The target was an HNH domain-containing protein from Peptoniphilus.

Target sequence: MKERAECEICGRYDYLEEHHLIPGIANRKLSDKYKLRINVCRACHNKIHNEKELMNWSKKRGQKLFERKHSREEFIKVFGMSYL

Starting antibody Fv, numbered sequentially along each chain: VH: QVQLVQSGAEVKKPGASVKVSCKASGYTSLDISMNWVRQATGQGLEWMGWIVALFGFAGYAQKFQGRVTMTRNTSISTAYMELSSLRSEDTAVYYCARGNEERRHHIYAYWGQGTTVTVSS VL: QSVLTQPPSVSAAPGQKVTISCSGSSSLIGANDVSWYQQLPGTAPKLLIYDNNKRPSGIPDRFSGSKSGTSATLGITGLQTGDEADYYCGTVDRSGGSSTVFGGGTKLTVL

The predicted pose of the binder on its target:
Amino acid sequence: MKERAECEICGRYDYLEEHHLIPGIANRKLSDKYKLRINVCRACHNKIHNEKELMNWSKKRGQKLFERKHSREEFIKVFGMSYL
Amino acid sequence: QVQLVQSGAEVKKPGASVKVSCKASGYTSLDISMNWVRQATGQGLEWMGWIVALFGFAGYAQKFQGRVTMTRNTSISTAYMELSSLRSEDTAVYYCARGNEERRHHIYAYWGQGTTVTVSS
Amino acid sequence: QSVLTQPPSVSAAPGQKVTISCSGSSSLIGANDVSWYQQLPGTAPKLLIYDNNKRPSGIPDRFSGSKSGTSATLGITGLQTGDEADYYCGTVDRSGGSSTVFGGGTKLTVL
Repeated sequence: MKERAECEICGRYDYLEEHHLIPGIANRKLSDKYKLRINVCRACHNKIHNEKELMNWSKKRGQKLFERKHSREEFIKVFGMSYL
Repeated sequence: QVQLVQSGAEVKKPGASVKVSCKASGYTSLDISMNWVRQATGQGLEWMGWIVALFGFAGYAQKFQGRVTMTRNTSISTAYMELSSLRSEDTAVYYCARGNEERRHHIYAYWGQGTTVTVSS
Repeated sequence: QSVLTQPPSVSAAPGQKVTISCSGSSSLIGANDVSWYQQLPGTAPKLLIYDNNKRPSGIPDRFSGSKSGTSATLGITGLQTGDEADYYCGTVDRSGGSSTVFGGGTKLTVL
């Protein structure tokens, strides 16, 4: 059982799950490579996966995080498109 | 550069409800919680609860559970706090407050100007 | 009673220094970072110190913070009459899914 920590979305102290900000089989490995992951409680994680609006937000946040260290052109080269 | 502007003062009778609004300008992170903190005259700060607007999730301090509801309208960048079954002890200034990108939770870099709610018979 | 204990008041003359303490439990201050807020008369609180000892941009370095064990301290040097205010410590209470708790406040009078 993993330790409890603060959910990156809601701030609650809970058991967390790792969410890959940009999902998909190929994109999961790329999200790992570029550290595009957040730790969230189960309720927040479920909501992201069940609501298209929040999944879109997740992809945009992943791109913003990537672009802190890399260019948008590089993001498009790696992920095939821009969500921003 | 974030500004939080709250609705105006309210005078209420015991048993009524009050709904205070908090509009964020320059607000770009709907996934940072908006928190509500109240302060009775001559007293300290009391945390009431939070809402994360993008997710619609809210959490409330145990003292207010069952009497407080926190909601939002994301299209106008506004959060709301509604407190029901008002008593004279609820007379206070009510603040909205939030963190920033560096510290998103539990540390409040931005505060509204406050809304005075007076509960009198 | 607040779960974070502060002295109700402190006073000092302009130019002097003062410290304000904030005591809590091992599960509060012992386990979690402390923030400090200044509330000038008739205004909203303002963040002075976060993460025990860090200052937001725009806060002069005569305001400082520290934490040791279950006690946190706000230090103010070079006191000015404009520093006359109420000061609150705050931290997170992680029981029941996380909440913010504040100290009872300290009234600083600058003579």

Every structure and outcome here came from computational prediction, and none was measured in a lab.

The first round tried heavy D31→T in CDR-H1, where the aspartate rested against target W57 and formed a salt bridge with target R61. Predicted binding was on par with that of the starting design, which remained the incumbent. Threonine kept the tryptophan contact but lost the salt bridge. Heavy E102 paired with target R61 instead, and heavy R104 no longer held its positive charge near that arginine, which may have offset the loss.

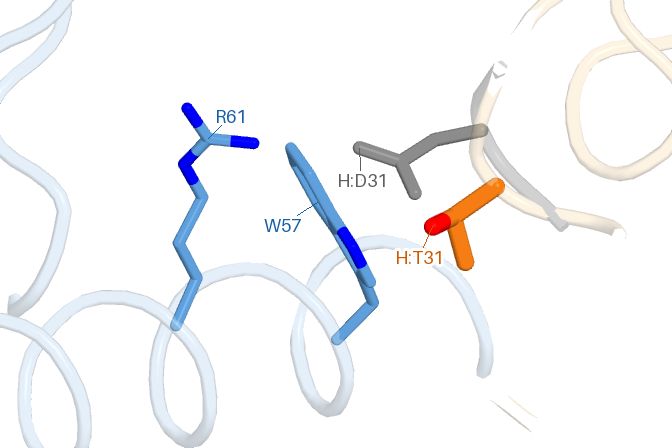
Heavy D31→T beside target W57 and R61, with the old side chain in gray, the new one in orange and target residues in blue. Throughout, dashed lines are the polar contacts of just the one model drawn; only those that persist from model to model count as bonds in the text.

Round two made heavy F57→L in CDR-H2, replacing a ring that lay against target A43, C44 and K47. The predicted consequence was strengthened binding, and this variant became the incumbent. Leucine still touched target C44 and K47, while heavy V52 reached target I9, heavy H105 reached target E6 and light S98 reached target R12. The smaller side chain may have let the surrounding loops settle closer, although heavy H105 gave up a hydrogen bond to the backbone of target I9.

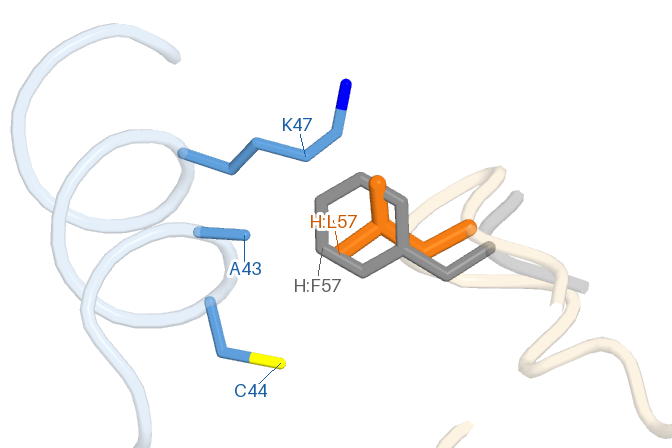
Heavy F57→L with target A43, C44 and K47.

Next came light S98→G in CDR-L3. The serine hydrogen-bonded to the backbone of target G11 and Y13 and leaned on target R12. In this variant, modelled binding was stronger than in the incumbent, so the replacement was carried forward. Glycine only grazed target Y13, and both heavy H106 and light R94 lost their polar links to target E6, while light R94 gained a backbone hydrogen bond with target R4. Those contacts hardly explained the gain; perhaps glycine relieved strain in the loop.

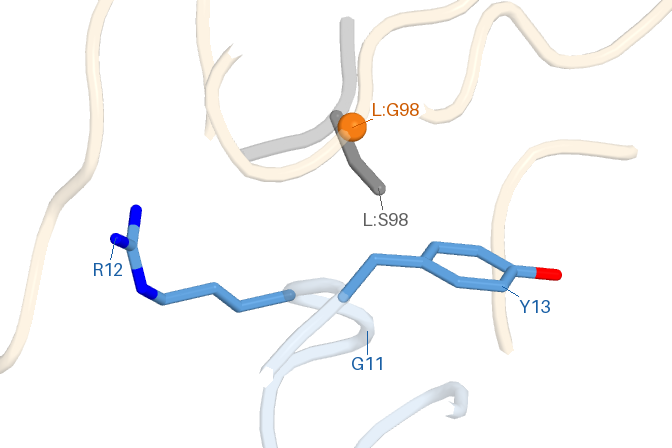
Light S98→G with target G11, R12 and Y13.

Heavy I107→S changed a CDR-H3 residue that had no lasting contact with the target. The computed complex appeared as stable as the incumbent, which stayed in place. Serine also stood clear of the target. Heavy R104 gained a hydrogen bond to the backbone of target E8 as light R94 lost its bond to target R4, possibly an even trade.

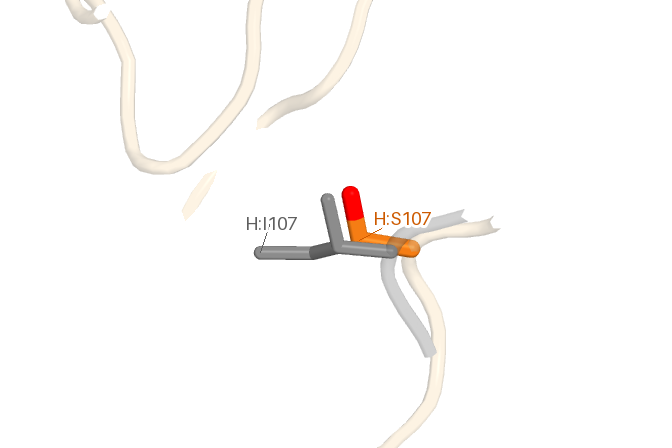
Heavy I107→S, with no target residue near enough to draw.

Round five tried heavy T28→S at a CDR-H1 position that did not steadily touch the target. The replacement was neutral for predicted affinity and was not kept. Serine made no lasting contact either. The bond between light R94 and target R4 disappeared again, suggesting that it mattered little.

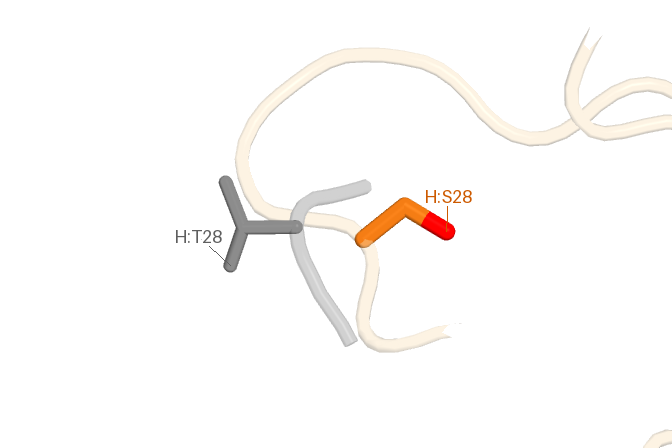
Heavy T28→S, with no target residue close enough to show.

Light N32→E put a negative charge in CDR-L1, where the asparagine had no regular partner on the target. This variant's predicted binding was far weaker than the incumbent's. Glutamate merely brushed target Y13, while heavy H105 regained its bond to the backbone of target I9 and light R94 lost its bond to target R4. One plausible cost was bringing a charge to the edge of the interface with nothing on the target to pair with it.

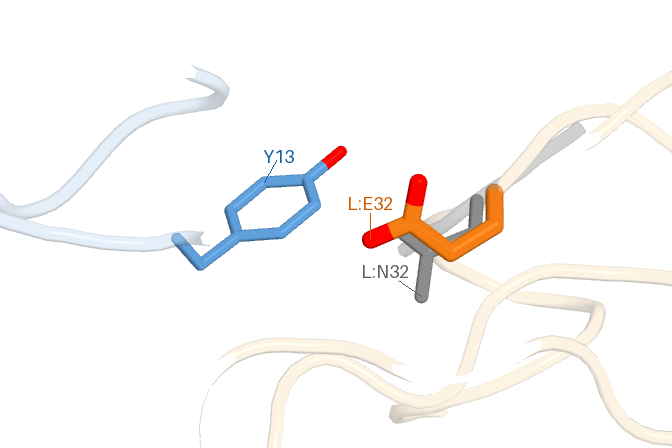
Light N32→E with target Y13.

Round seven combined heavy H106→G + light G97→N. The histidine hydrogen-bonded to the backbone of target G11, and the glycine shared a backbone-to-backbone hydrogen bond with target Y13. The computed consequence was greatly weakened binding. Both bonds vanished, and the asparagine only skimmed target R12. A new hydrogen bond from light R94 to target Y13 apparently could not compensate, though the blame could not be divided between the replacements.

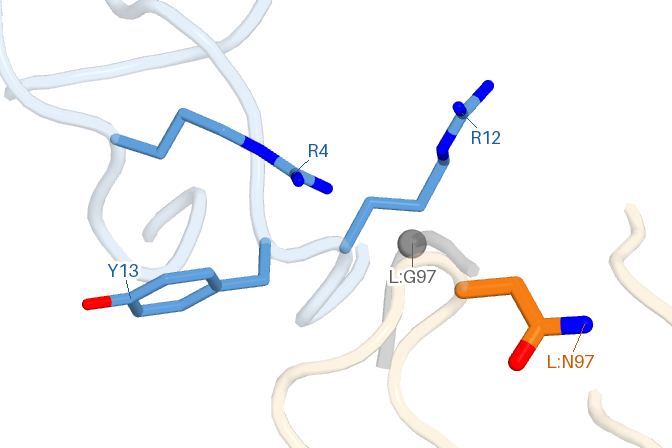
Light G97→N with target R4, R12 and Y13.

Heavy H105→F + light G98→W followed. The histidine lay along target E6, I9, C10 and G11 and hydrogen-bonded to the backbone of target E8, while the glycine scarcely met target Y13. In this variant, binding was predicted to be weaker than in the incumbent. Phenylalanine covered the same stretch without the hydrogen bond, and tryptophan bonded to the backbone of target C10 and pressed on target G11. Polar links to target E6 returned, but heavy V52 lost target C10, and heavy F55 lost target C44 and its backbone bond with target K47. The added bulk may have nudged CDR-H2 out of position.

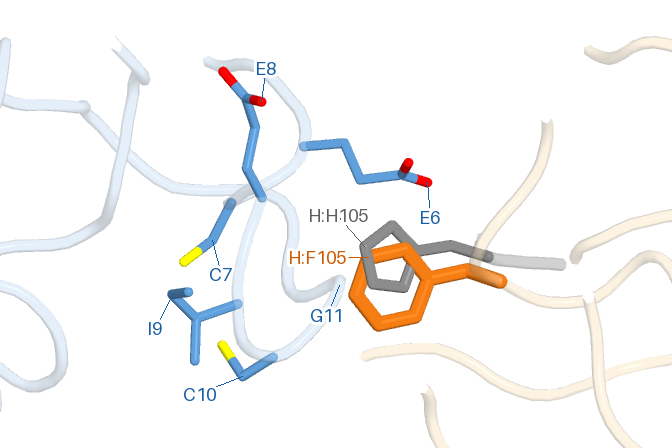
Heavy H105→F with target E6, C7, E8, I9, C10 and G11.

Round nine returned to heavy D31→T, now in a design where the aspartate both touched and hydrogen-bonded to target W57. The modelled complex appeared far less stable than the incumbent. Threonine kept only the packing, and heavy H105 and H106 lost their bonds to the backbone of target E8 and G11. Unlike in round one, heavy E102 gained no salt bridge. The cost of this replacement seemed to depend on the rest of the interface.

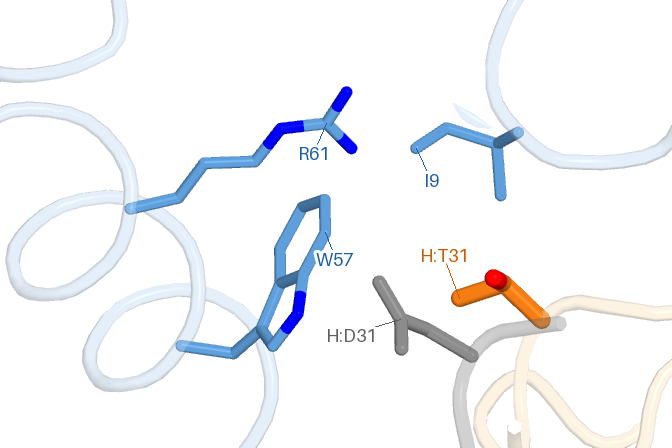
Heavy D31→T with target I9, W57 and R61.

Light R94→I replaced a CDR-L3 arginine that rested on target Y13 and made the backbone hydrogen bond with target R4. The replacement reduced predicted affinity. Isoleucine kept the tyrosine contact and lost the bond. Since that bond had gone without penalty in earlier rounds, the arginine's charge or reach was a likelier explanation.

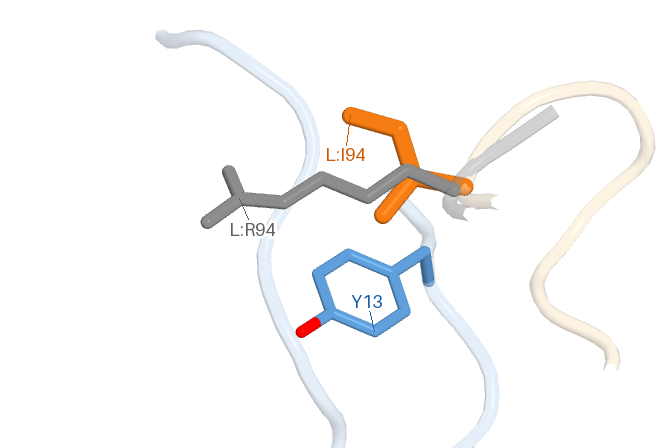
Light R94→I with target Y13.

Light V92→L lengthened another CDR-L3 side chain lying against target Y13. Here, computed binding was much weaker than the incumbent's. Leucine made no consistent target contact, and heavy H105 left target E6 and shifted its hydrogen bond from the backbone of target E8 to that of I9. Both side chains are hydrophobic, so valine's compact shape was probably what suited this spot.

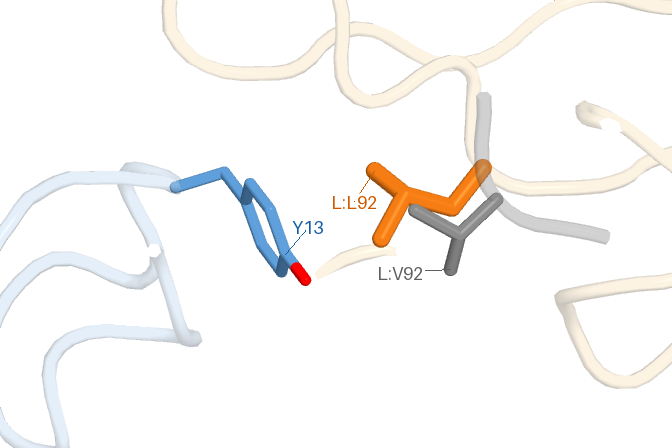
Light V92→L with target Y13.

Round twelve paired heavy V52→D + light G97→A. The valine sat against target C10, and the glycine bonded backbone to backbone with target Y13. The predicted result was sharply weakened binding. Both contacts survived, and alanine added one with target R12. Other contacts formed too, including a hydrogen bond from heavy S33 to the backbone of target C10. However, heavy D31 and F55 lost their hydrogen bonds with target W57 and K47, and heavy L57 left target C44. Burying a charge against cysteine was a plausible culprit, but neither replacement was tested alone.

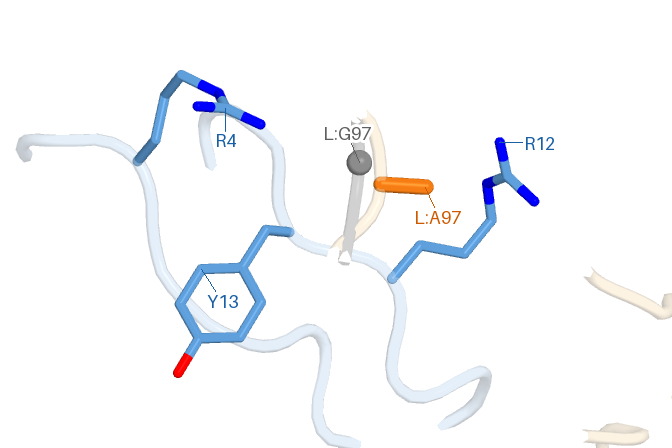
Light G97→A with target R4, R12 and Y13.

Light N32→I revisited the CDR-L1 asparagine that lacked a steady target contact. In this variant, expected binding was weaker than in the incumbent. Isoleucine found no partner either, and heavy H105 slipped off target E6. The contacts explained little, but with both charged and hydrophobic replacements faring poorly, asparagine may have been supporting the local loop structure.

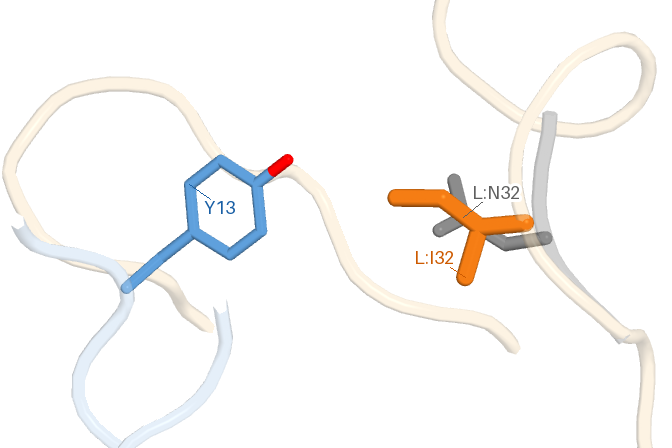
Light N32→I with target Y13.

Heavy L54→Y altered a CDR-H2 leucine nestled against the target's own L54 and W57. Carrying the tyrosine, the predicted complex appeared less stable than the incumbent. The ring touched the same residues, and only the bond between light R94 and target R4 was lost. The contacts gave no clear reason, though a larger, more polar side chain may have fitted this hydrophobic patch less well.

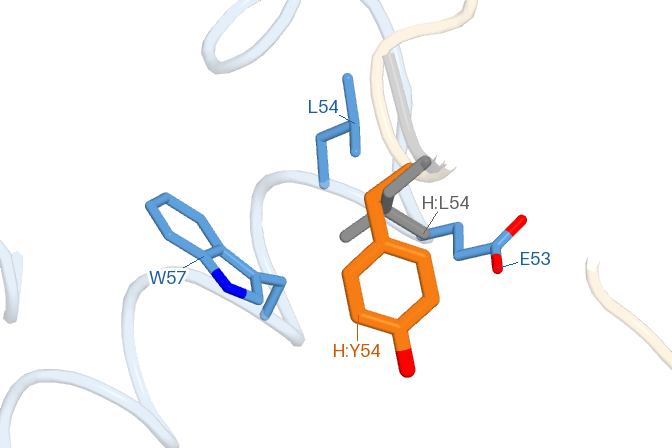
Heavy L54→Y with target E53, L54 and W57.

Heavy F55→Y added a hydroxyl to a ring surrounded by target I9, C44, K47, I48, L54 and W57. The phenylalanine also made a backbone hydrogen bond with target K47. The replacement greatly reduced predicted affinity. The variant could not be placed reliably on the target, so its contacts were unknown. The largely hydrophobic pocket probably offered neither room nor a partner for the hydroxyl.

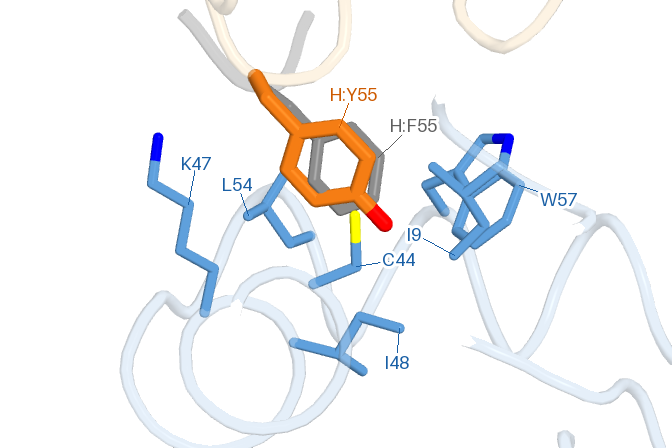
Heavy F55→Y with target I9, C44, K47, I48, L54 and W57.

Round sixteen tried heavy M34→I + heavy A53→P, in CDR-H1 and CDR-H2, where neither original residue had a lasting target contact. Predicted binding was stronger than the incumbent's, and both replacements were kept. Neither new residue engaged the target, so any benefit was presumably indirect. Proline might have stiffened the loop carrying heavy L54 and F55, or isoleucine might have improved internal packing, but their effects were not separated.

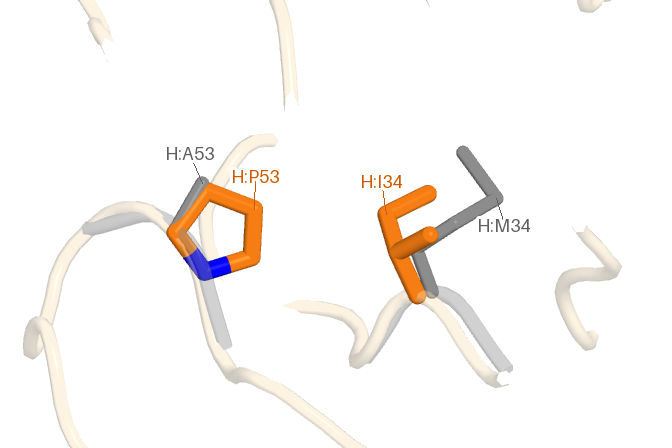
Heavy M34→I + heavy A53→P, with no target residue near enough to draw.

The best design overall carried heavy M34→I + heavy A53→P + heavy F57→L + light S98→G. Its predicted binding was far better than the starting design's, and its interface was modelled with confidence.

Final sequence: VH: QVQLVQSGAEVKKPGASVKVSCKASGYTSLDISINWVRQATGQGLEWMGWIVPLFGLAGYAQKFQGRVTMTRNTSISTAYMELSSLRSEDTAVYYCARGNEERRHHIYAYWGQGTTVTVSS VL: QSVLTQPPSVSAAPGQKVTISCSGSSSLIGANDVSWYQQLPGTAPKLLIYDNNKRPSGIPDRFSGSKSGTSATLGITGLQTGDEADYYCGTVDRSGGGSTVFGGGTKLTVL

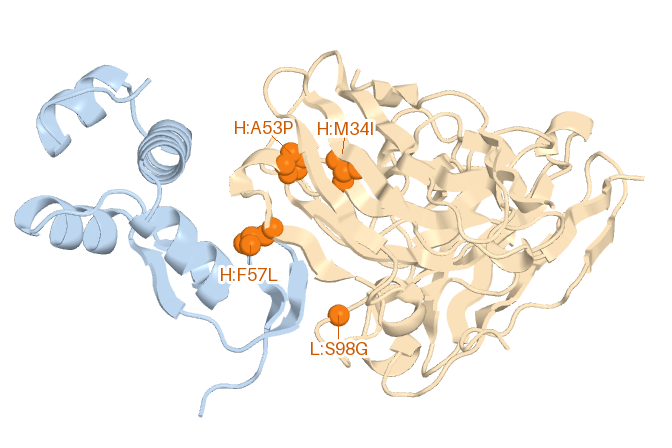
The whole final complex, with the target in pale blue, the binder in pale orange and the side chains that differ from the start as orange spheres.

Against this target, the predictions favored a closely fitted hydrophobic CDR-H2. That meant phenylalanine at heavy 55 in the pocket around target I9, I48 and W57, leucine at heavy 54 against target L54 and W57, and leucine at heavy 57 against target A43, C44 and K47. Heavy W50 and V52 covered target C10. Aspartate at heavy 31 supplied polar links to target W57 and R61, while histidines at heavy 105 and 106 lay along the target stretch from E6 to G11.

On the light chain, the predictions favored a compact valine at 92, arginine at 94 and glycine at 97 around target Y13, along with glycine at 98 and asparagine at 32. Away from the contacts, they preferred heavy I34 and P53 as a pair and were indifferent to serine at heavy 28 or 107. They disfavored tyrosine at heavy 54 or 55, leucine at light 92, isoleucine at light 94 and, in the improved background, threonine at heavy 31. A charge at heavy 52, the loss of either histidine and extra bulk at light 97 or 98 also looked worth avoiding, though each was tested only alongside another replacement.